Shaping a minibinder against a Bifidobacterium helix-turn-helix protein

A tyrosine flanked by arginines marks one end of this binding site, on an HTH cro/C1-type domain-containing protein from Bifidobacterium. From that basic patch, the surface runs across an alanine-rich helix to a cluster of phenylalanine and isoleucine side chains.

The target sequence, which may be just one domain of the protein: MIKQTKLDEQSIAIADAVKAEAARVGVSGKRLAQDIGRDRNYIYERFRYEKPFDTNDLSIIAKSLGISLESLFQSATFGQQIHRAFAPTQVRAA

The starting design, an 82-residue minibinder: SLLEEMKMLFKEIKKNIKEGKSKKIPKFLYYNAKGIYYELEDDIDKSDLSESEKKATKKSLKDIYDKSGAKDPEILKIVNSN

Predicted structure:
């Protein structure tokens, strides 16, 4: 799953949240790219955890999907908690 | 691979439903799997396959997606709740 040493858990969780929220309203990565003025490789690079979404991207994406940026971050936080709940070694390090 | 990741997410959905955990977990995983399905469709569309090959490959992808759990009534009941 994770192949990039530069992407932290939070960046991965944000990418998963964008993917899920877009899919929830029937928006593919291709359509999302069109809606925010990017080519689809830009979106799929982020979905594949190769590069992070920046904060400007997230603001535009949230508006495009009809959700608040806060709601998008809440979705990301929830997704991160899911990852920690799945493994026996999911002890949270400080 | 993206295809294997999609299948794994449906396995996790079924596990979480069996364990009786929050409905939010399978919903989140379901929409991530659906996002991967869209990405795989886009990969087929931008390939240099013929139109008939693209159609056949998309049908195969859809069959795999459906059989993995996308049309599972138990999963859909959870996903469509609330």

The binder laid its second helix along the site, with F28 and Y31 toward the hydrophobic end, Y38 in the middle and acidic residues facing the basic patch. Each mutant was built on the working design, meaning the best one so far, and compared with it. Nothing here was measured: the structures were computed, and every effect on binding was a call based on how a model rated the interface.

1. E39→W replaced a binder glutamate that lay against target Y44 and R48 and formed a salt bridge with the arginine. It left the predicted hold on the target far looser. The model could no longer place the binder with confidence, so the cause can only be inferred, but tryptophan both removed a charge and added bulk.

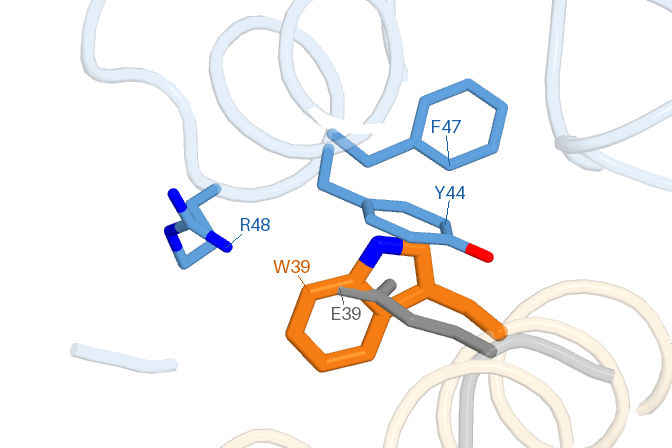
E39→W near target Y44, F47 and R48, with the old side chain in gray, the new one in orange and target residues in blue. These views use one predicted model apiece and draw its polar contacts as dashes; the discussion ignores those that don't recur across predictions.

2. E39→R reversed the charge of the same glutamate, the partner of target R48. Its effect on computed binding was a large reduction, again with no reliable bound arrangement. An arginine facing an arginine would be expected to repel it.

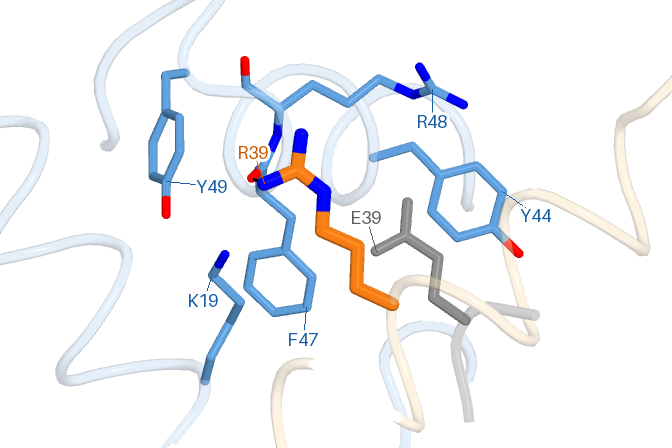
E39→R with target K19, Y44, F47, R48 and Y49.

3. E39→A trimmed the side chain that reached target Y44 and R48 to a methyl group. Predicted binding deteriorated sharply, and the binder's position was once more uncertain. Alanine is neither bulky nor positive, so the simplest reading of these three mutants was that they all missed the glutamate itself.

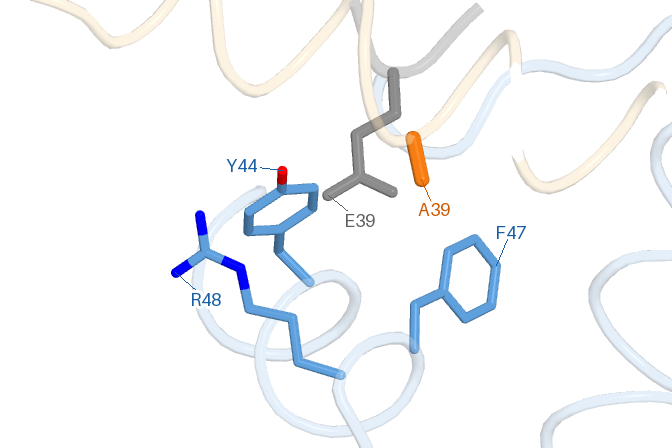
E39→A beside target Y44, F47 and R48.

4. K46→D changed a binder lysine that rested against target R40 and hydrogen-bonded to target N41. Predicted affinity improved over the working design. The aspartate stayed against R40 and formed a salt bridge with it, while binder D42 gained a hydrogen bond to the backbone of target K30. Turning a like-charged pair into an opposite-charged one probably explained the gain. D46 was carried forward.

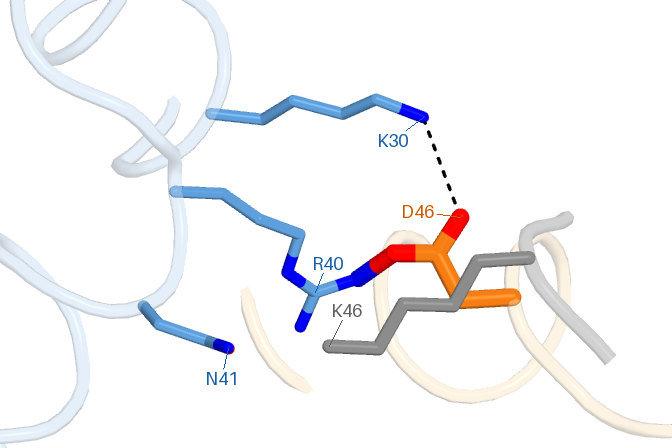
K46→D among target K30, R40 and N41.

5. E12→W altered a residue on the binder's first helix that touched target F86. Scored against the working design, the mutant's binding was judged about equivalent. The tryptophan lay against target F86 and Q90, and binder N16 also reached F86, but extra contact at this edge apparently added little. E12 stayed.

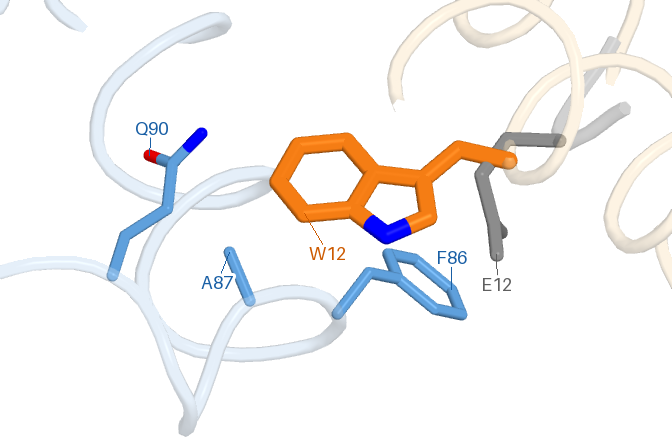
E12→W next to target F86, A87 and Q90.

6. E39→G removed the side chain that sat on target Y44 and paired with target R48. The modelled grip became much weaker. Glycine only grazed Y44, and binder D43 lost its own salt bridge to R48 as well. Glycine can destabilize a helix, but the missing carboxylate was the feature shared by every substitution at this position.

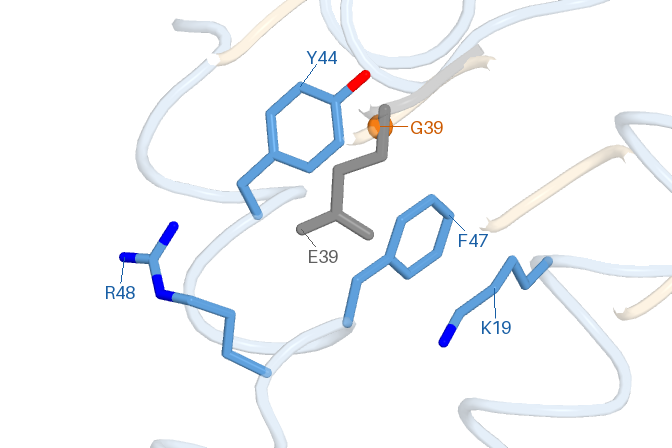
E39→G with target K19, Y44, F47 and R48.

7. D42→P replaced a binder aspartate that nestled against target K30 and Y44, hydrogen-bonding to the backbone of the first and to the second. This greatly reduced predicted binding, and no trustworthy placement emerged. Proline cannot reproduce those side-chain bonds and tends to distort a helix, so either problem could have contributed.

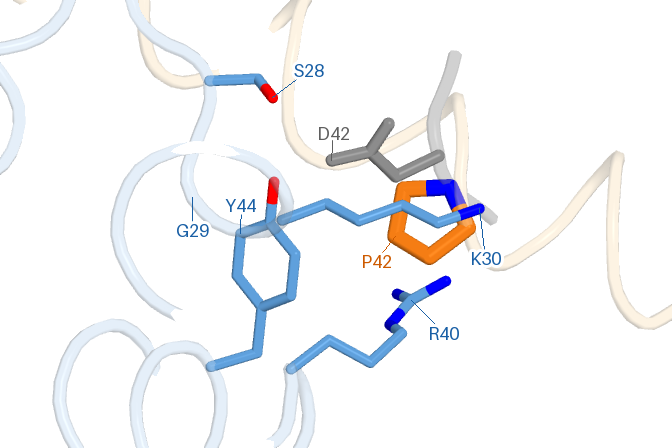
D42→P, laid onto the earlier design's pose, near target S28, G29, K30, R40 and Y44.

8. Y38→V shortened a binder tyrosine that spread over target A23 and the loop of G26, V27 and S28. In the model, binding fell off steeply. Valine kept only the contact with S28, and binder D42 lost its bond to the target K30 backbone. The long, flat ring probably covered the loop in a way that a short, branched side chain could not, and may have helped seat D42.

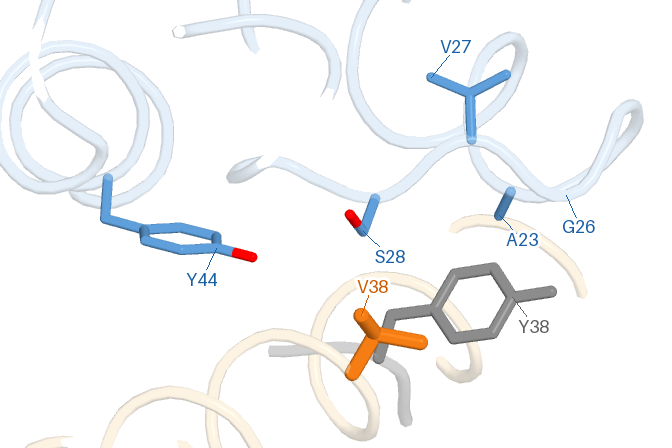
Y38→V against target A23, G26, V27, S28 and Y44.

9. E12→Q/D43→M neutralized two binder acids, the first touching target F86 and the second salt-bridged to target R48. Computed affinity was greatly diminished. Q12 made no lasting contact, and M43 merely brushed R48. Losing charge near the basic patch was a plausible cause, especially as position 12 had tolerated tryptophan, but neither substitution was tested alone.

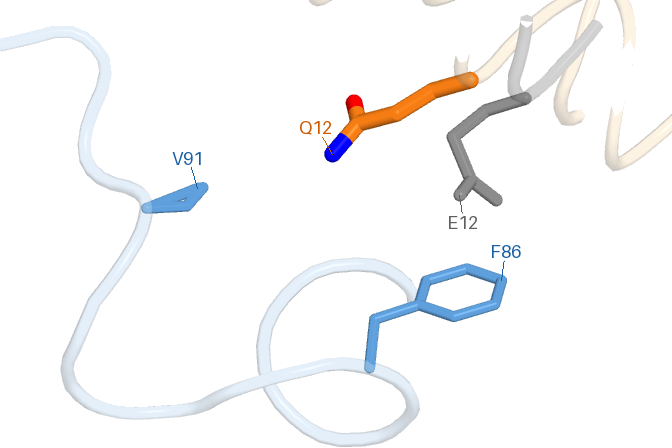
E12→Q, one of the pair, near target F86 and V91.

10. F28→Y added a hydroxyl to the binder ring seated among target A20, F78, G79 and I82. The mutant's predicted binding was rated worse than the working design's. Tyrosine kept the contacts with F78, G79 and I82 and hydrogen-bonded to the backbone of target A17, but no longer packed against A20. The new bond probably did not repay the cost of fitting a polar group into this largely nonpolar pocket.

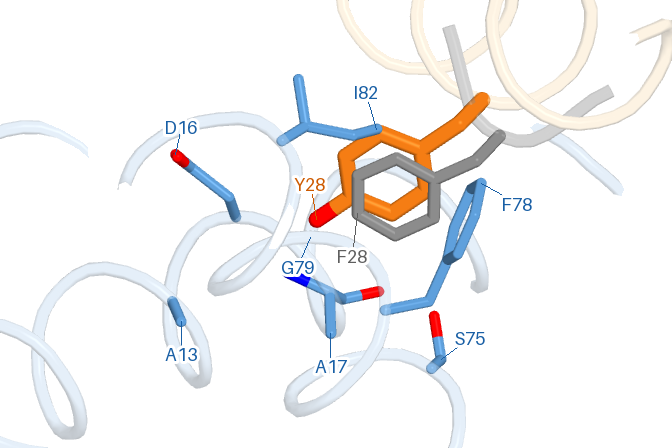
F28→Y surrounded by target D16, A17, S75, F78, G79 and I82.

11. E12→Y returned to the binder glutamate beside target F86. It left the expected hold about as it was. Tyrosine also leaned on F86 and, like tryptophan, suggested that an aromatic ring offered no real advantage here. The working design kept its glutamate.

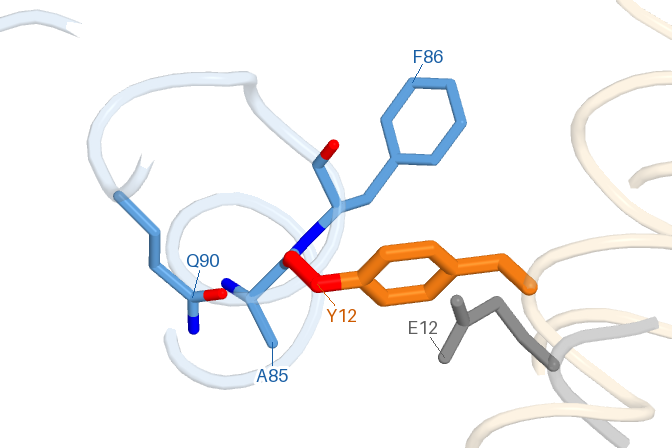
E12→Y alongside target A85, F86 and Q90.

12. E5→Q/I36→W changed a binder glutamate with no stable target contact and an isoleucine that only skimmed target K19. Together they reduced modelled binding. Q5 came lightly against target Q90 and R92, W36 packed against target K19, R48 and Y49, and binder N32 gained a hydrogen bond to the backbone of target D16. These added contacts did not explain the decline, and neither substitution could be singled out.

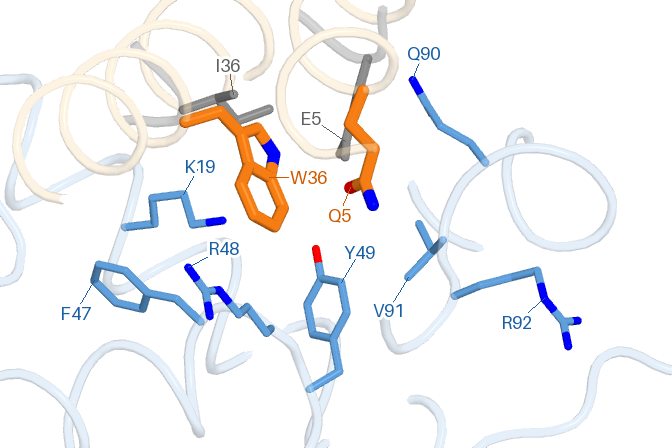
I36→W and E5→Q, with target K19, R48, Y49, Q90 and R92.

13. D42→A removed the binder carboxylate that bonded to target Y44 and the target K30 backbone. Binding was predicted to deteriorate badly. Alanine retained only the packing on Y44. Binder E39 switched its salt bridge from target R48 to K19, and binder D46 no longer rested on target R40. Since alanine suits a helix, the aspartate's bonds looked important in their own right, perhaps for keeping its neighbors aligned.

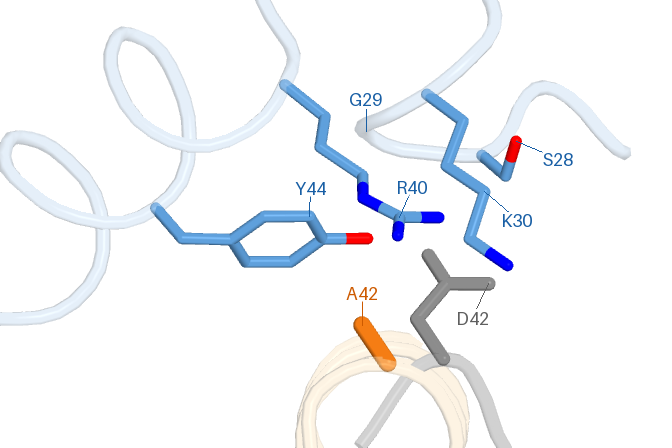
D42→A near target S28, G29, K30, R40 and Y44.

14. I25→T/G35→A changed a binder isoleucine lying on target F78 and I82, and a glycine in faint contact with target K19 and A23. Affinity, as computed, rose above that of the working design. T25 touched only I82, while A35 settled against K19. Binder N32 bonded to the target D16 backbone and binder D42 to target S28, though binder D43 lost its bridge to target R48. Alanine may have steadied the helix and filled a small gap, but the credit belonged to the pair, and both were carried forward.

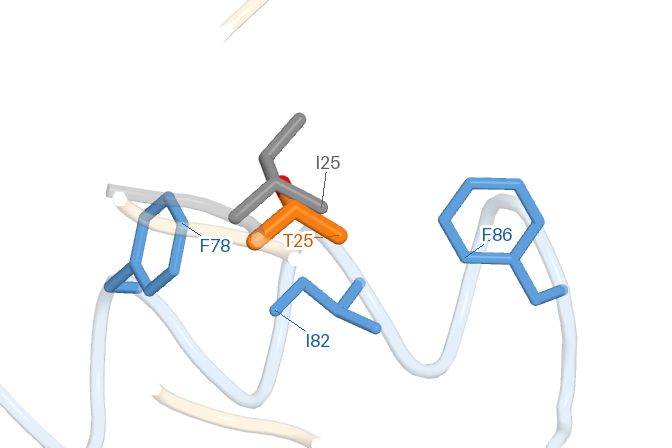
I25→T, one of the pair, beside target F78, I82 and F86.

15. T25→V/D42→N replaced the binder threonine on target I82 and the aspartate that now bonded to target S28, Y44 and the K30 backbone. Against the working design, predicted binding was judged far worse. Valine reached target F78, I82 and F86, but N42 merely lay against Y44 without those hydrogen bonds. Binder Y38 lost target A23, and the salt bridges from binder D43 to target R40 and from binder D46 to target K30 disappeared. The earlier results at position 42 made the lost charge the likelier cause, although this mutant did not isolate it.

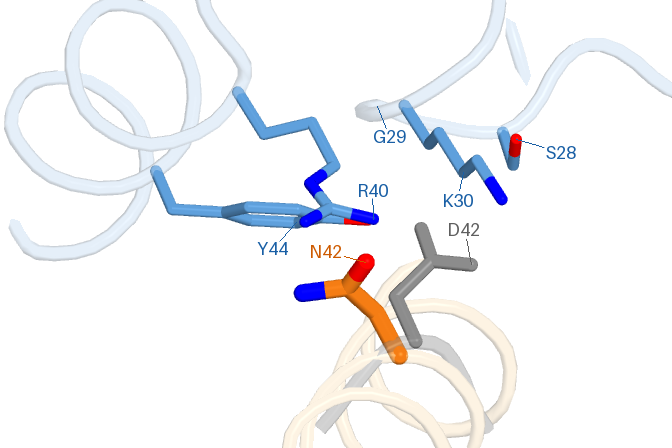
D42→N, one of the pair, among target S28, G29, K30, R40 and Y44.

16. L40→I swapped a binder leucine that had no persistent contact with the target for its isomer. The modelled hold stayed essentially the same. Isoleucine did not engage the target either, as might be expected for a conservative change off the binding face. L40 was retained.

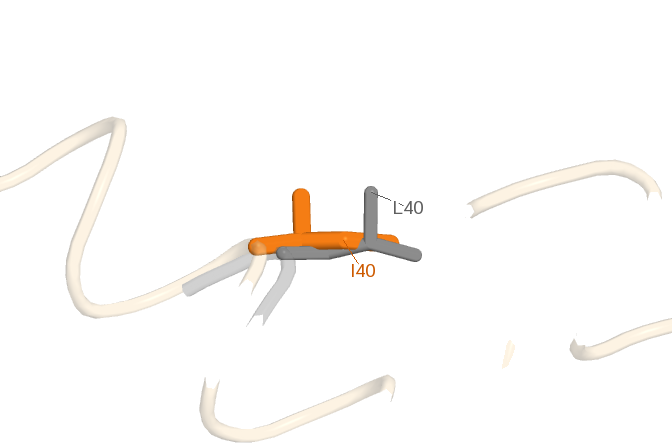
L40→I, with no target residue close enough to be drawn.

17. N32→L replaced the binder asparagine that hydrogen-bonded to the backbone of target D16. The change improved predicted binding. Leucine gave up that bond and packed against target D16 and K19 instead. Even charged residues offer nonpolar carbon to lean on, and leucine also favors helices more than asparagine does, so both effects may have helped. L32 was kept.

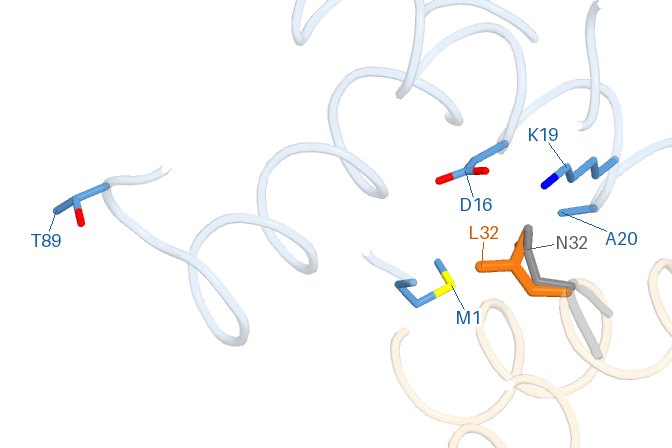
N32→L near target D16, K19 and A20.

The best design overall combined I25→T/N32→L/G35→A/K46→D. Its computed interface was confident, and it was predicted to bind far better than the starting design.

The final sequence: SLLEEMKMLFKEIKKNIKEGKSKKTPKFLYYLAKAIYYELEDDIDDSDLSESEKKATKKSLKDIYDKSGAKDPEILKIVNSN

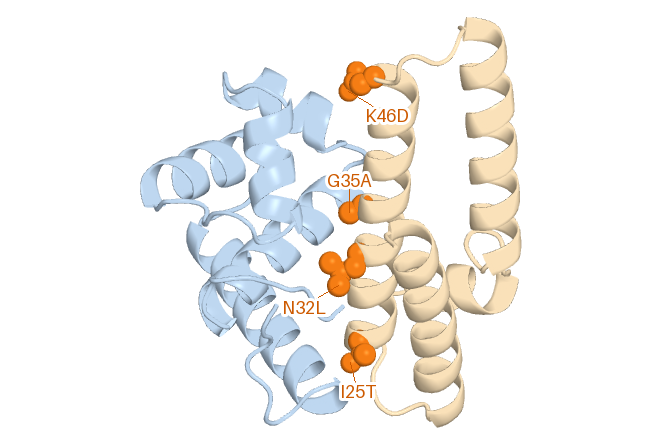
The whole final complex, with the target in pale blue, the binder in pale orange and the side chains that differ from the start as orange spheres.

For this target, the predictions favored a helix with an acidic end and a hydrophobic end. Binder E39 paired with target R48, D42 hydrogen-bonded to target S28, Y44 and the K30 backbone, and D46 bridged to target K30 and R40. Every mutant that replaced E39 or D42 was predicted to bind far worse, and aspartate was preferred to lysine at 46. An acid at 43 may also have helped, though the evidence came from a double mutant and D43 had no steady contact in the final model.

Further along, the predictions favored a large ring at binder position 38 to cover the target's G26–S28 loop, leucine at 32 against target D16 and K19, and phenylalanine at 28 in the pocket lined by target A20, F78, G79 and I82. A35 and T25 were supported only as a pair. Binder K24, L29, Y31 and K34 also lined the interface but were never varied.

The changes to avoid, by these predictions, were removing or reversing the charges facing the basic patch, shrinking Y38 and adding a hydroxyl to F28. Aromatic rings at position 12 and isoleucine at 40 offered no computed benefit.